The target is competence protein ComEA from Gammaproteobacteria, possibly a single domain of it.

Target sequence: MKKIFFLSALFSLNAWAAPVNINTADAQTISESLKGIGLKKAEAIIKYRTEQGAFKSLDDLTHVSGIGPKTVEANKADILFSTPGKK

Starting antibody Fv, numbered sequentially along each chain: VH: EVQLQQSGTVLARPGASVKMSCKASGYIFEFSSIHWVKQRPGQGLEWIGTIYPYNGVASYNQKFKGKAKLTAVTSASTAYMEVSSLTNEDSAVYYCTRLGSPKHRYTSYWGQGTSVTVSS VL: DVLMTQTPLSLPVSLGDQASISCRSSQSLVNSGGITYLEWYLQKPGQSPKLLIYKASNRSSGVPDRFSGSGSGTDFTLKISRVEAEDLGVYYCFQDYKGYTFGGGTKLEIK

The predicted pose of the binder on its target:
């Protein structure tokens, strides 16, 4: 059973995973939260943010090896750059 | 190719509100955040806030919370800023900007600015 | 909040001089991975700002090599090895590590 993140009232409940903060989450959390991003791609995300700095946009993610615009588009609803309720 | 086209000059009275626009072209609008920057005449740059068009989340400089409101309409590729309860201190040029790309040859893109003059 | 302090406020030069502009942050701008979140912008008269330097020392696309950025932690410097007329305007340092903050600006102008 899955629930809608933030109780969005207008579409089906398919997952209970919260959107992931791409700048703080570990590789396991990223891979479990984002479609088409397995552990190897999640590790590439962490390597990129360590070497190039924090992601500041969805476009920044398209520069990670193995992650293109279609993968980012498919996951945009589940990606955050900061935690809600914080600056 | 990337362009941010801002709405025109506004003359306003104290206590009113103004809503200005920033229309984006040349890129996938939802893939970049839009920042807003204030510059009073003869003064420096002051960051107001950012809007993430893909999910509508905004964050603000504490100084501008309650003063500025950031929104975006993805179907129109347009970001908006509303400045409320205008005073003379709100007379400024307001820029929208993509503050840069993380890739090789990092580049920023800025709108031309919207001038707001508040006078009695 | 991170405060950004630039000096000098005004820097008069002759064409061909070396110019040096200082920026100090109230907190370190370096993350645990060694990335420095410090940028420099130039605003020429009547124009929107343009990015010159990112990550403290990397030149943006199209920026001449007479511009160099240096520093780490809280103390940063922008140098122009030989000032040209097109370099005149106001220079801003900017941090995007914790929030977003511009420095107060340094006006580069002819003596």
């Amino acid at each position: 059973m899955k629930k809608i993140f933030f109780l969005s009232a207008l579409f089906s409940l398919n997952a209970w995973a919260a959107p992931v903060n791409i700048n703080t989450a570990d590789a396991q959390t990223i891979s479990e939260s984002l479609k088409g991003i397995g552990l190897k791609k999640a590790e590439a995300i962490i390597k990129y943010r360590t070497e190039q700095g924090a992601f500041k946009s969805l476009d920044d993610l398209t520069h990670v090896s193995g992650i293109g615009p279609k993968t980012v588009e498919a996951n945009k609803a589940d990606i955050l750059f900061s935690t809600p309720g914080k600056k | 190719e990337v362009q941010l086209q801002q709405s025109g000059t506004v003359l306003a009275r104290p206590g009113a509100s103004v809503k200005m626009s920033c229309k984006a072209s040349g890129y996938i609008f939802e893939f970049s955040s839009i920042h807003w920057v204030k510059q009073r005449p003869g003064q420096g740059l002051e960051w107001i806030g950012t809007i993430y068009p893909y999910n509508g989340v905004a964050s603000y400089n504490q100084k501008f919370k309650g003063k500025a409101k950031l929104t975006a309409v993805t179907s129109a590729s347009t970001a908006y800023m509303e400045v409320s309860s205008l005073t003379n201190e709100d007379s400024a040029v307001y820029y929208c900007t993509r503050l840069g790309s993380p890739k090789h040859r990092y580049t920023s893109y800025w709108g031309q600015g919207t001038s707001v003059t508040v006078s009695s | 909040d991170v405060l950004m302090t630039q000096t000098p406020l005004s820097l008069p030069v002759s064409l061909g001089d070396q110019a040096s502009i200082s920026c100090r942050s109230s907190q370190s701008l370096v993350n645990s991975g060694g990335i420095t979140y410090l940028e420099w912008y130039l605003q020429k008269p009547g124009q929107s700002p343009k990015l010159l330097i990112y990550k403290a020392s990397n030149r943006s696309s199209g920026v001449p090599d007479r511009f160099s950025g240096s520093g780490s932690g809280t103390d940063f410097t922008l140098k122009i090895s030989r000032v040209e007329a097109e370099d005149l305007g106001v220079y801003y340092c900017f941090q995007d590590y914790k929030g977003y903050t511009f420095g107060g600006g340094t006006k580069l102008e002819i003596k």

Every structure and effect on binding described here comes from computational prediction, not from measurement.

The first round makes the heavy-chain mutation P53V, and predicted binding is essentially unchanged. Neither proline nor valine at this CDR-H2 position keeps a steady contact with the target, so there is apparently little to gain or lose. The starting design remains the baseline.

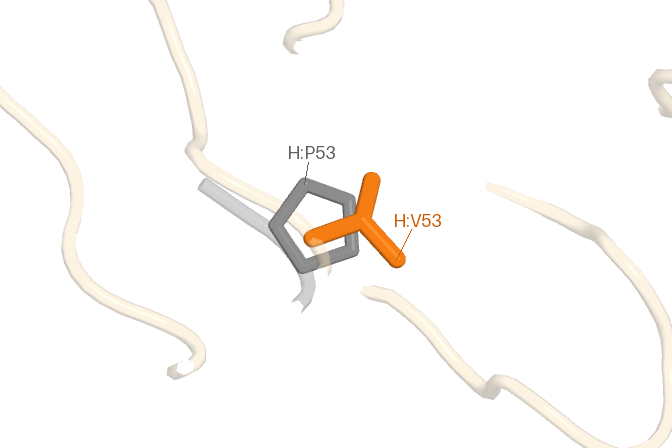
Heavy-chain P53V, with the old side chain gray and the new one orange; target residues, blue in the close-ups, are here too distant to be drawn. Here and below, any dashes link polar atoms that lie close in one sampled model; some don't hold up in repeat predictions, and the text doesn't count them.

Round 2 introduces light-chain G33N, and predicted binding is stronger. The glycine in CDR-L1 only grazes target Thr50, whereas asparagine packs against it. Adding a side chain probably fills space that glycine leaves empty beside this helical residue. The variant becomes the baseline.

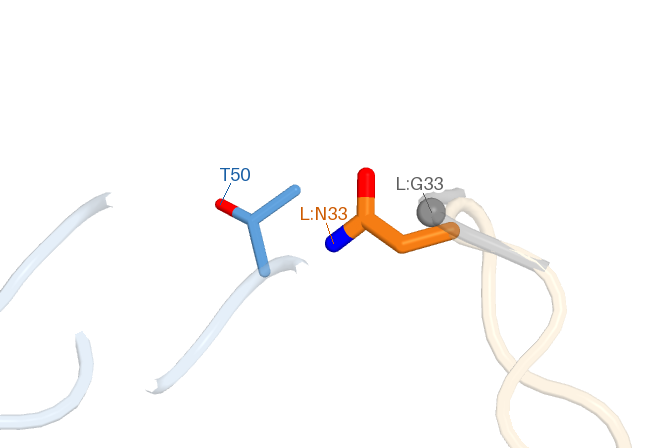
Light-chain G33N beside target Thr50.

Heavy-chain Y54A and Y106R come together in round 3, where predicted binding is much weaker. In the baseline, Tyr54 of CDR-H2 lies against target Leu58, Lys76 and Phe81 and hydrogen-bonds to the backbone of Ile79, while Tyr106 of CDR-H3 has no steady contact. The variant cannot be placed confidently on the target. Losing the ring at position 54 is the likelier cause, though the mutations are not tested apart. Neither is kept.

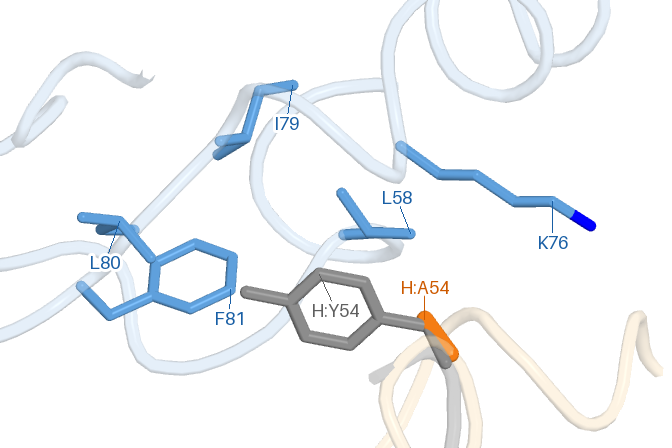
Heavy-chain Y54A with target Leu58, Lys76, Ile79, Leu80 and Phe81.

Round 4 pairs heavy-chain P102K with light-chain D96K and gives far weaker predicted binding. Pro102 of CDR-H3 has no stable partner in the baseline, but the backbone of Asp96 in CDR-L3 hydrogen-bonds to target Lys56. Added positive charge near that lysine could be repulsive, although no reliable binding geometry emerges to show it. The baseline stands.

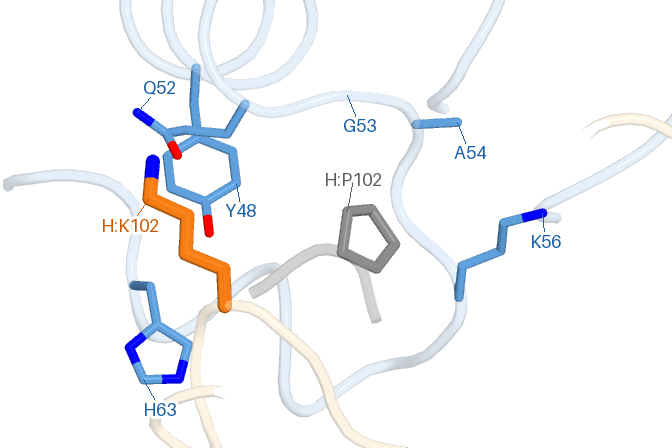
Heavy-chain P102K, laid onto the earlier design's pose, with target Tyr48, Gln52, Lys56 and His63.

With heavy-chain Y106E and light-chain N33T, in round 5, predicted binding is stronger. Light-chain Thr33 retains the packing against target Thr50 and adds a hydrogen bond to its backbone, a job well suited to a short side chain bearing a hydroxyl. Heavy-chain position 106 makes no steady contact before or after. The new bond is a plausible explanation, but the glutamate may also contribute. Both mutations enter the baseline.

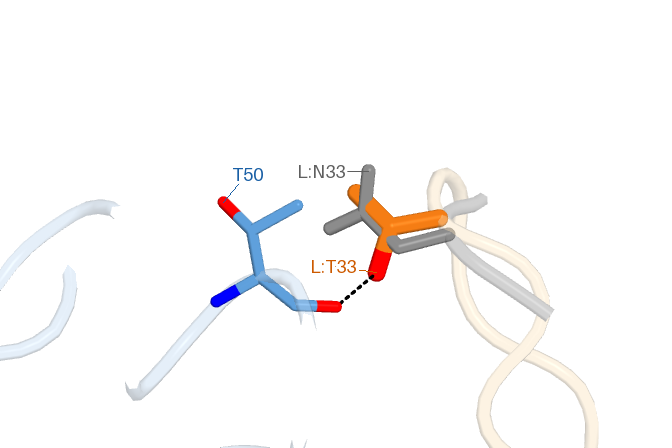
Light-chain N33T next to target Thr50.

Round 6 tests heavy-chain F31H alone. Predicted binding is much weaker. Phe31 of CDR-H1 nestles among target Leu58, Asp59, Thr62, Pro69, Val72 and Glu73, while its backbone hydrogen-bonds to Ser57 and to the main chain of Leu58 and Asp59. With histidine, the complex has no dependable arrangement. The smaller, more polar ring is probably a poor match for the hydrocarbon surfaces of this site, and phenylalanine stays.

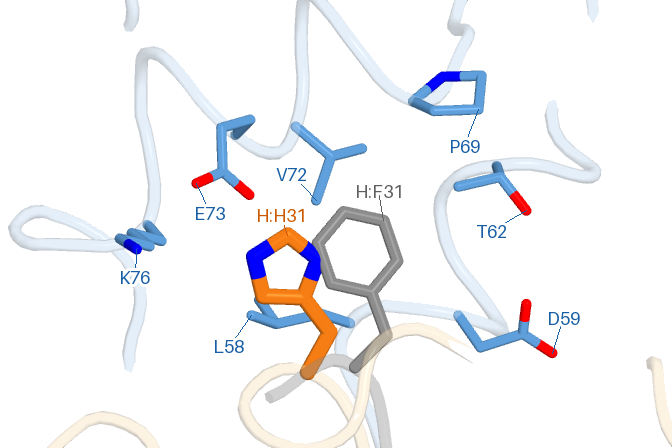
Heavy-chain F31H, overlaid on the earlier design's pose, among target Leu58, Asp59, Thr62, Pro69, Val72 and Glu73.

The light-chain mutations I35L and Y100K make predicted binding far weaker in round 7. Ile35 of CDR-L1 rests against target Glu51, Gln52 and Gly53, and leucine, which branches differently, loses Gly53. Tyr100 of CDR-L3 brushes target Lys56, whereas its replacement has no lasting contact. Poorer fit or a like charge near Lys56 could be responsible, and a salt bridge gained between light-chain Asp96 and that lysine does not compensate. Both mutations are dropped.

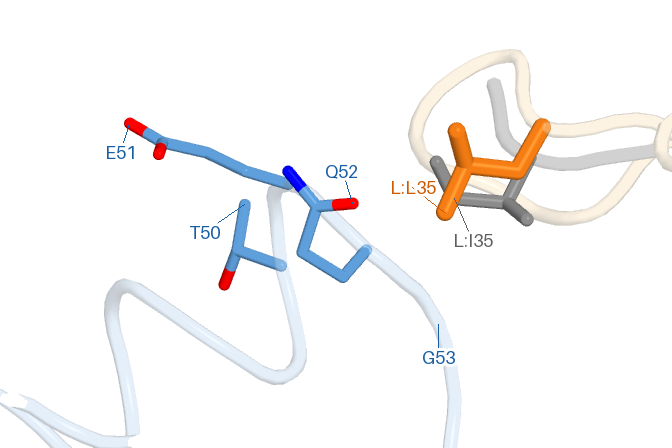
Light-chain I35L alongside target Thr50, Glu51, Gln52 and Gly53.

Round 8 combines heavy-chain S33E, N55W and H104Y, and predicted binding is much weaker. In CDR-H2, Trp55 packs against target Phe81 where asparagine only skimmed Leu80. The antibody shifts, however, so that heavy-chain Tyr52 loses Phe81 and heavy-chain Tyr54 loses its bond to target Ile79. In CDR-H3, Tyr104 gives up the histidine's hold on target His63, while position 33 of CDR-H1 stays marginal. The bulky tryptophan may gain its contact at its neighbours' expense, though its effect is not isolated. The baseline is retained.

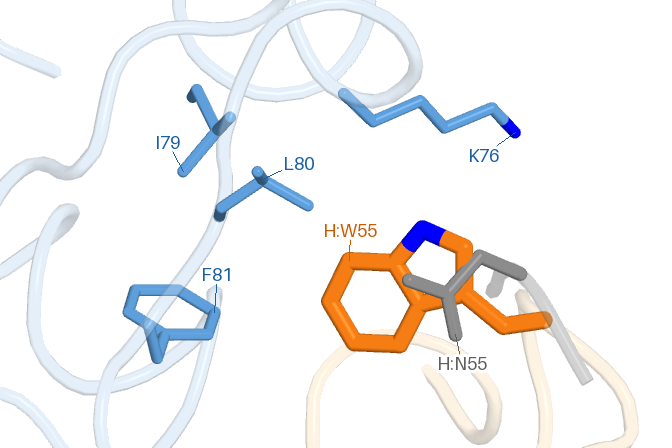
Heavy-chain N55W with target Lys76, Ile79, Leu80 and Phe81.

In round 9, heavy-chain E30W yields weaker predicted binding. Glu30 of CDR-H1 forms a salt bridge with target Lys76, despite lying near the like charge of Glu73. Tryptophan instead packs against both and against target Leu58, while heavy-chain Phe31 loses its packing with Leu58 and Glu73. The new contacts, including a hydrogen bond from heavy-chain Ser32 to target Asp59, seem not to repay these losses. Glutamate is kept.

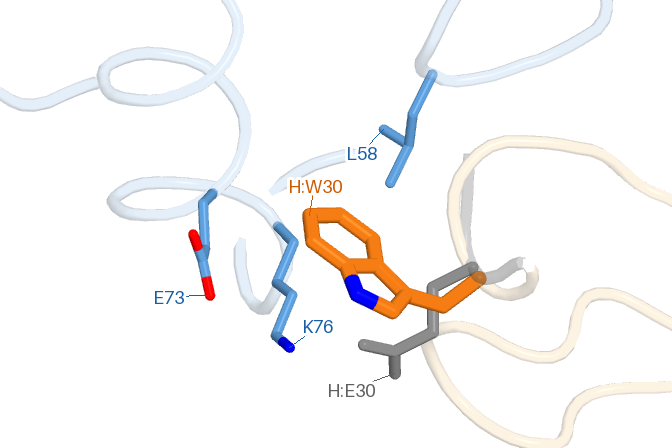
Heavy-chain E30W near target Leu58, Glu73 and Lys76.

Round 10 brings heavy-chain Y54K and light-chain T33S, with far weaker predicted binding. Lysine puts a flexible, charged chain where an aromatic ring met target Leu58, Lys76 and Phe81. Serine keeps the hydroxyl of threonine but lacks a methyl group that may help it fit target Thr50. Either change could matter, and the modelled complex is too uncertain to distinguish them. Neither goes forward.

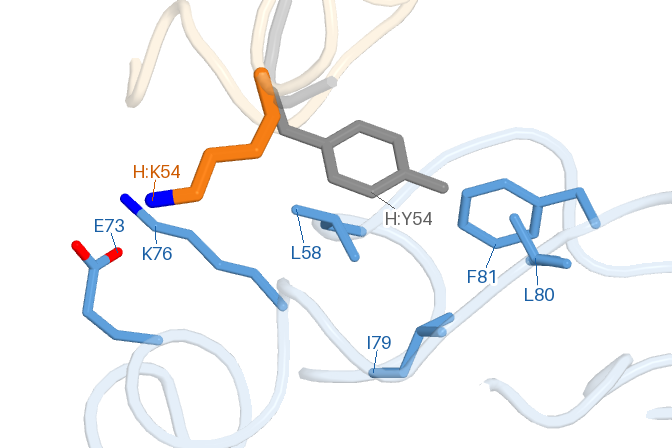
Heavy-chain Y54K, placed on the earlier design's pose, with target Leu58, Lys76, Ile79 and Phe81.

Light-chain T33S returns in round 11 alongside light-chain D96E. Predicted binding is much weaker. In the baseline these positions hydrogen-bond to target Thr50 and Lys56 respectively, but the variant finds no convincing placement. Both substitutions preserve the functional group, so the result suggests that size and shape matter at one or both sites. The baseline is unchanged.

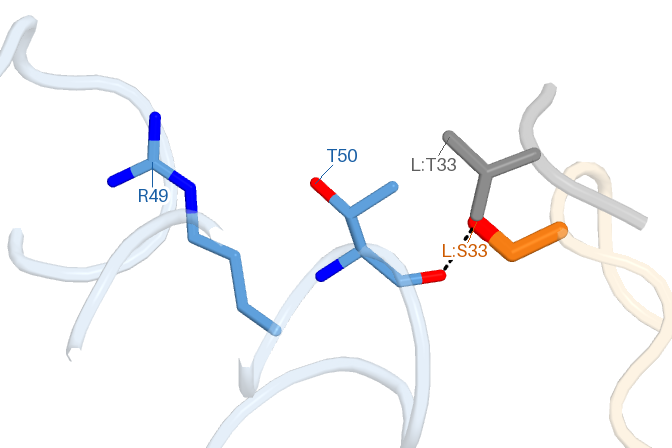
Light-chain T33S beside target Arg49 and Thr50.

Round 12 joins heavy-chain F31W and S33N to light-chain Y100M, and predicted binding is weaker. Heavy-chain Trp31 packs against the same target residues as phenylalanine and Asn33 gains a hydrogen bond to the backbone of target Lys56, while light-chain Met100 loses a faint contact with that lysine. The antibody also moves, forming some new contacts but breaking the heavy-chain Glu30 salt bridge and the bond from heavy-chain Tyr54 to target Ile79. Accommodating the larger ring may cause the displacement. The set is discarded.

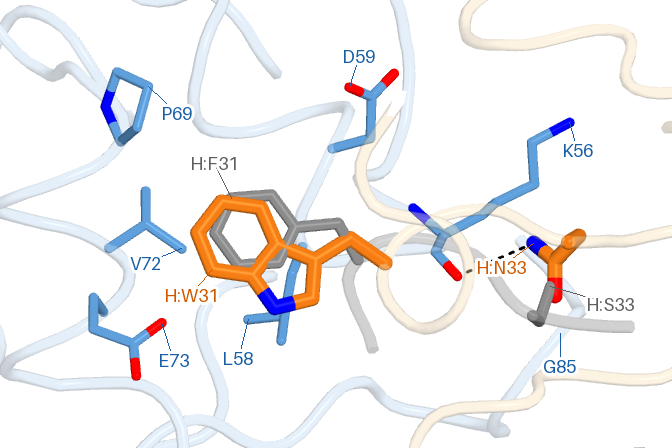
Heavy-chain F31W and S33N with target Lys56, Leu58, Asp59, Pro69, Val72 and Glu73.

Heavy-chain S32G with light-chain I35V and Y100L gives weaker predicted binding in round 13. Valine at light-chain 35 still meets target Gln52 and Gly53 but no longer reaches Glu51. The glycine in CDR-H1 loses a glancing contact with target Asp59, and the leucine in CDR-L3 loses one with target Lys56. These small losses may add up, and glycine may also loosen its loop. None is adopted.

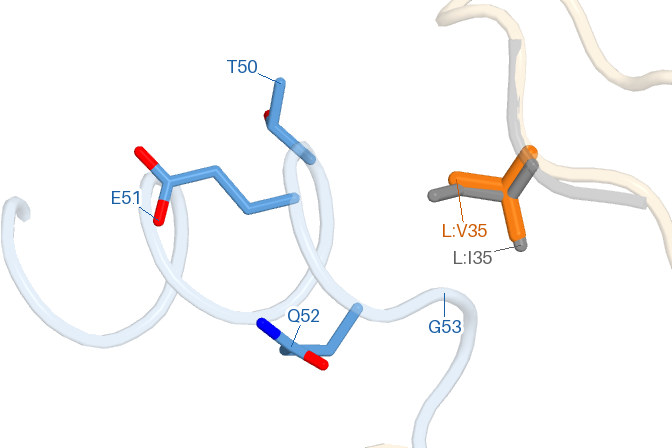
Light-chain I35V with target Thr50, Glu51, Gln52 and Gly53.

Round 14 tries heavy-chain H104Q and light-chain T33E; predicted binding is weaker. Each new residue keeps its predecessor's packing but loses a hydrogen bond, glutamine to target His63 and glutamate to the backbone of target Thr50. A carboxylate cannot donate a hydrogen bond as a hydroxyl can, which may explain the latter loss. Light-chain Ile35 also slips off target Glu51. The baseline holds.

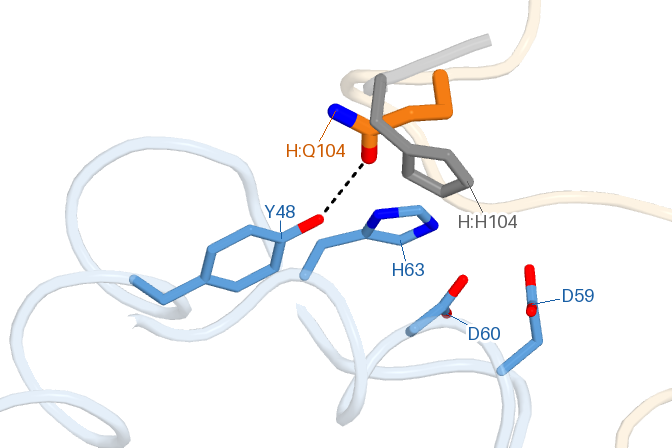
Heavy-chain H104Q near target Tyr48, Asp59, Asp60 and His63.

Heavy-chain H104G, alone in round 15, leaves predicted binding about the same. Glycine abandons both the hydrogen bond and the packing with target His63, so those contacts appear to contribute little on balance. This hints that the light-chain mutation was the costly one in round 14, although glutamine and glycine need not behave alike. Histidine remains in the baseline.

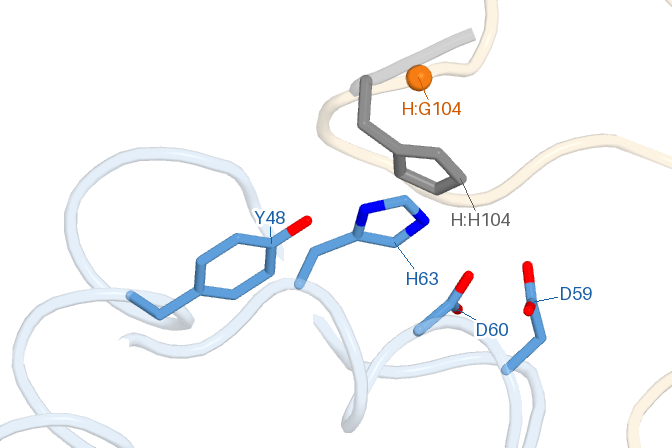
Heavy-chain H104G with target Tyr48, Asp59, Asp60 and His63.

Round 16 makes heavy-chain F31K and Y54Q, and predicted binding is far weaker. The aromatic rings that flank target Leu58 both give way to flexible polar chains, and no trustworthy complex results. Their separate costs are unknown, but the outcome fits a need for broad nonpolar surfaces here. Both mutations are set aside.

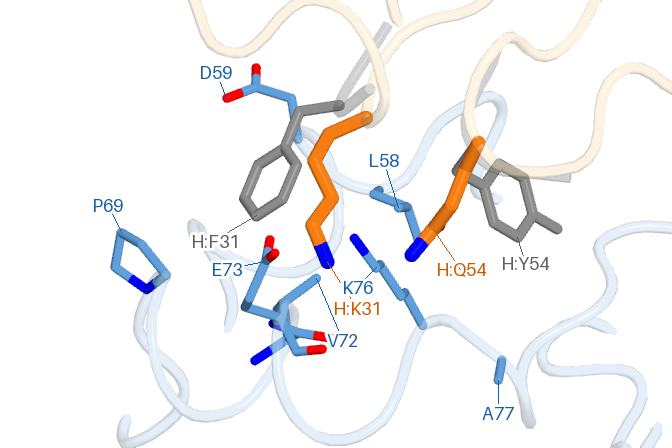
Heavy-chain F31K and Y54Q, superimposed on the earlier design's pose, with target Leu58, Asp59, Pro69, Val72, Glu73 and Lys76.

In round 17, heavy-chain Y52Q and Y54F accompany light-chain Y100S, and predicted binding comes out weaker. Heavy-chain Phe54 preserves the ring packing but, lacking a hydroxyl, loses the bond to target Ile79. Heavy-chain Gln52 only skims target Phe81, against which tyrosine packed, and light-chain Ser100 loses touch with target Lys56. Nearby contacts rearrange, with both gains and losses. A looser grip by CDR-H2 is a reasonable but unproven explanation, and the baseline stays.

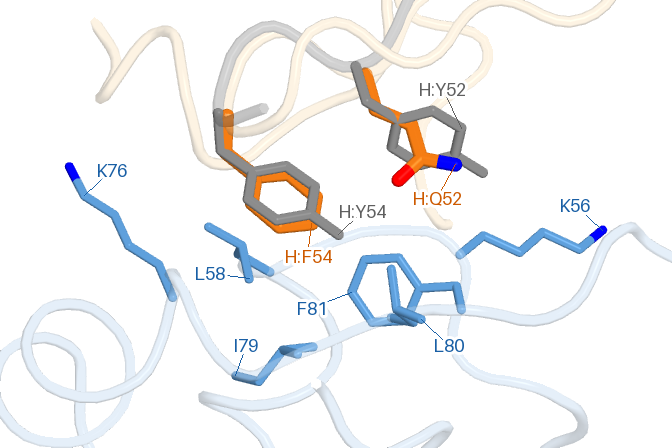
Heavy-chain Y54F and Y52Q with target Lys56, Leu58, Lys76, Ile79, Leu80 and Phe81.

Round 18 applies heavy-chain S33A, A58T and K103S. Predicted binding is stronger. Lys103 of CDR-H3 has no steady partner in the baseline, whereas serine packs against target Tyr48 and Gln52 and hydrogen-bonds to Tyr48 through its own backbone. Heavy-chain position 33 still only grazes target Lys56 and Ser57, and heavy-chain position 58 remains without a steady contact. The small serine plausibly lets the loop settle closer, though credit cannot be assigned to it alone. All three mutations are kept.

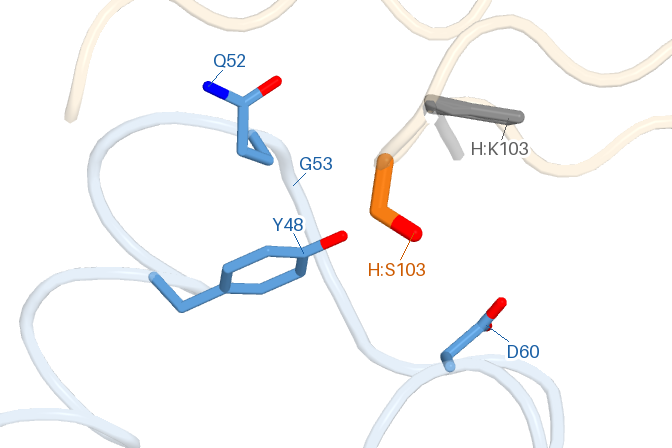
Heavy-chain K103S among target Tyr48, Gln52, Gly53 and Asp60.

This variant is the best overall, carrying heavy-chain S33A, A58T, K103S and Y106E, and light-chain G33T by way of asparagine. Its predicted binding is much stronger than that of the starting design, and its interface is modelled with moderate confidence.

Final sequence: VH: EVQLQQSGTVLARPGASVKMSCKASGYIFEFSAIHWVKQRPGQGLEWIGTIYPYNGVTSYNQKFKGKAKLTAVTSASTAYMEVSSLTNEDSAVYYCTRLGSPSHRETSYWGQGTSVTVSS VL: DVLMTQTPLSLPVSLGDQASISCRSSQSLVNSTGITYLEWYLQKPGQSPKLLIYKASNRSSGVPDRFSGSGSGTDFTLKISRVEAEDLGVYYCFQDYKGYTFGGGTKLEIK

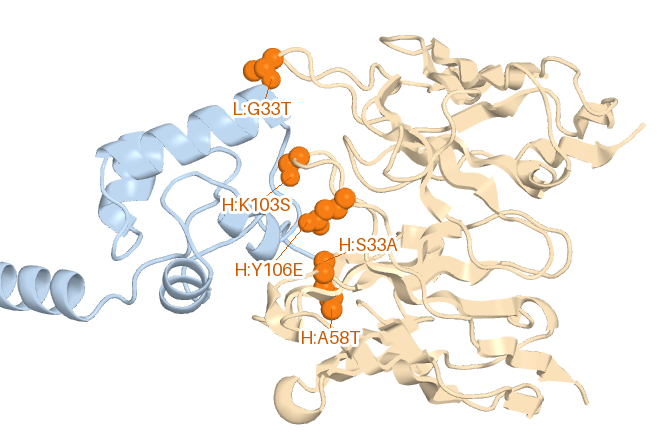
The whole final complex, with the target pale blue, the binder pale orange and side chains that differ from the start as orange spheres.

Against this target, the predictions favor an aromatic core on the heavy chain. Phenylalanine at 31 suits the site lined by target Leu58, Pro69 and Val72. Tyrosine at 54 offers both a ring for packing and a hydroxyl for the backbone of target Ile79, and tyrosine at 52 covers target Phe81. Beside them, glutamate at 30 pairs with target Lys76. In CDR-H3, a small residue at 103 appears to suit target Tyr48 and Gln52. Heavy-chain Ser101 and His104 bond to target Asp60 in the final model, although the histidine was dispensable in an earlier baseline.

On the light chain, the favored design has threonine at 33 against target Thr50 and isoleucine at 35 along target Glu51 to Gly53. It keeps aspartate at 96 and tyrosine at 100 near target Lys56, though all these preferences rest on combined mutations. Light-chain Tyr37 and Lys55 hydrogen-bond to target Ala54 and Gln52 respectively and were never varied.

The predictions disfavor variants that put small or polar residues in place of the central rings, add positive charge near target Lys56, or introduce tryptophan in and around the core. They lean toward compact side chains at the rim, which add contacts while leaving the aromatic core in place.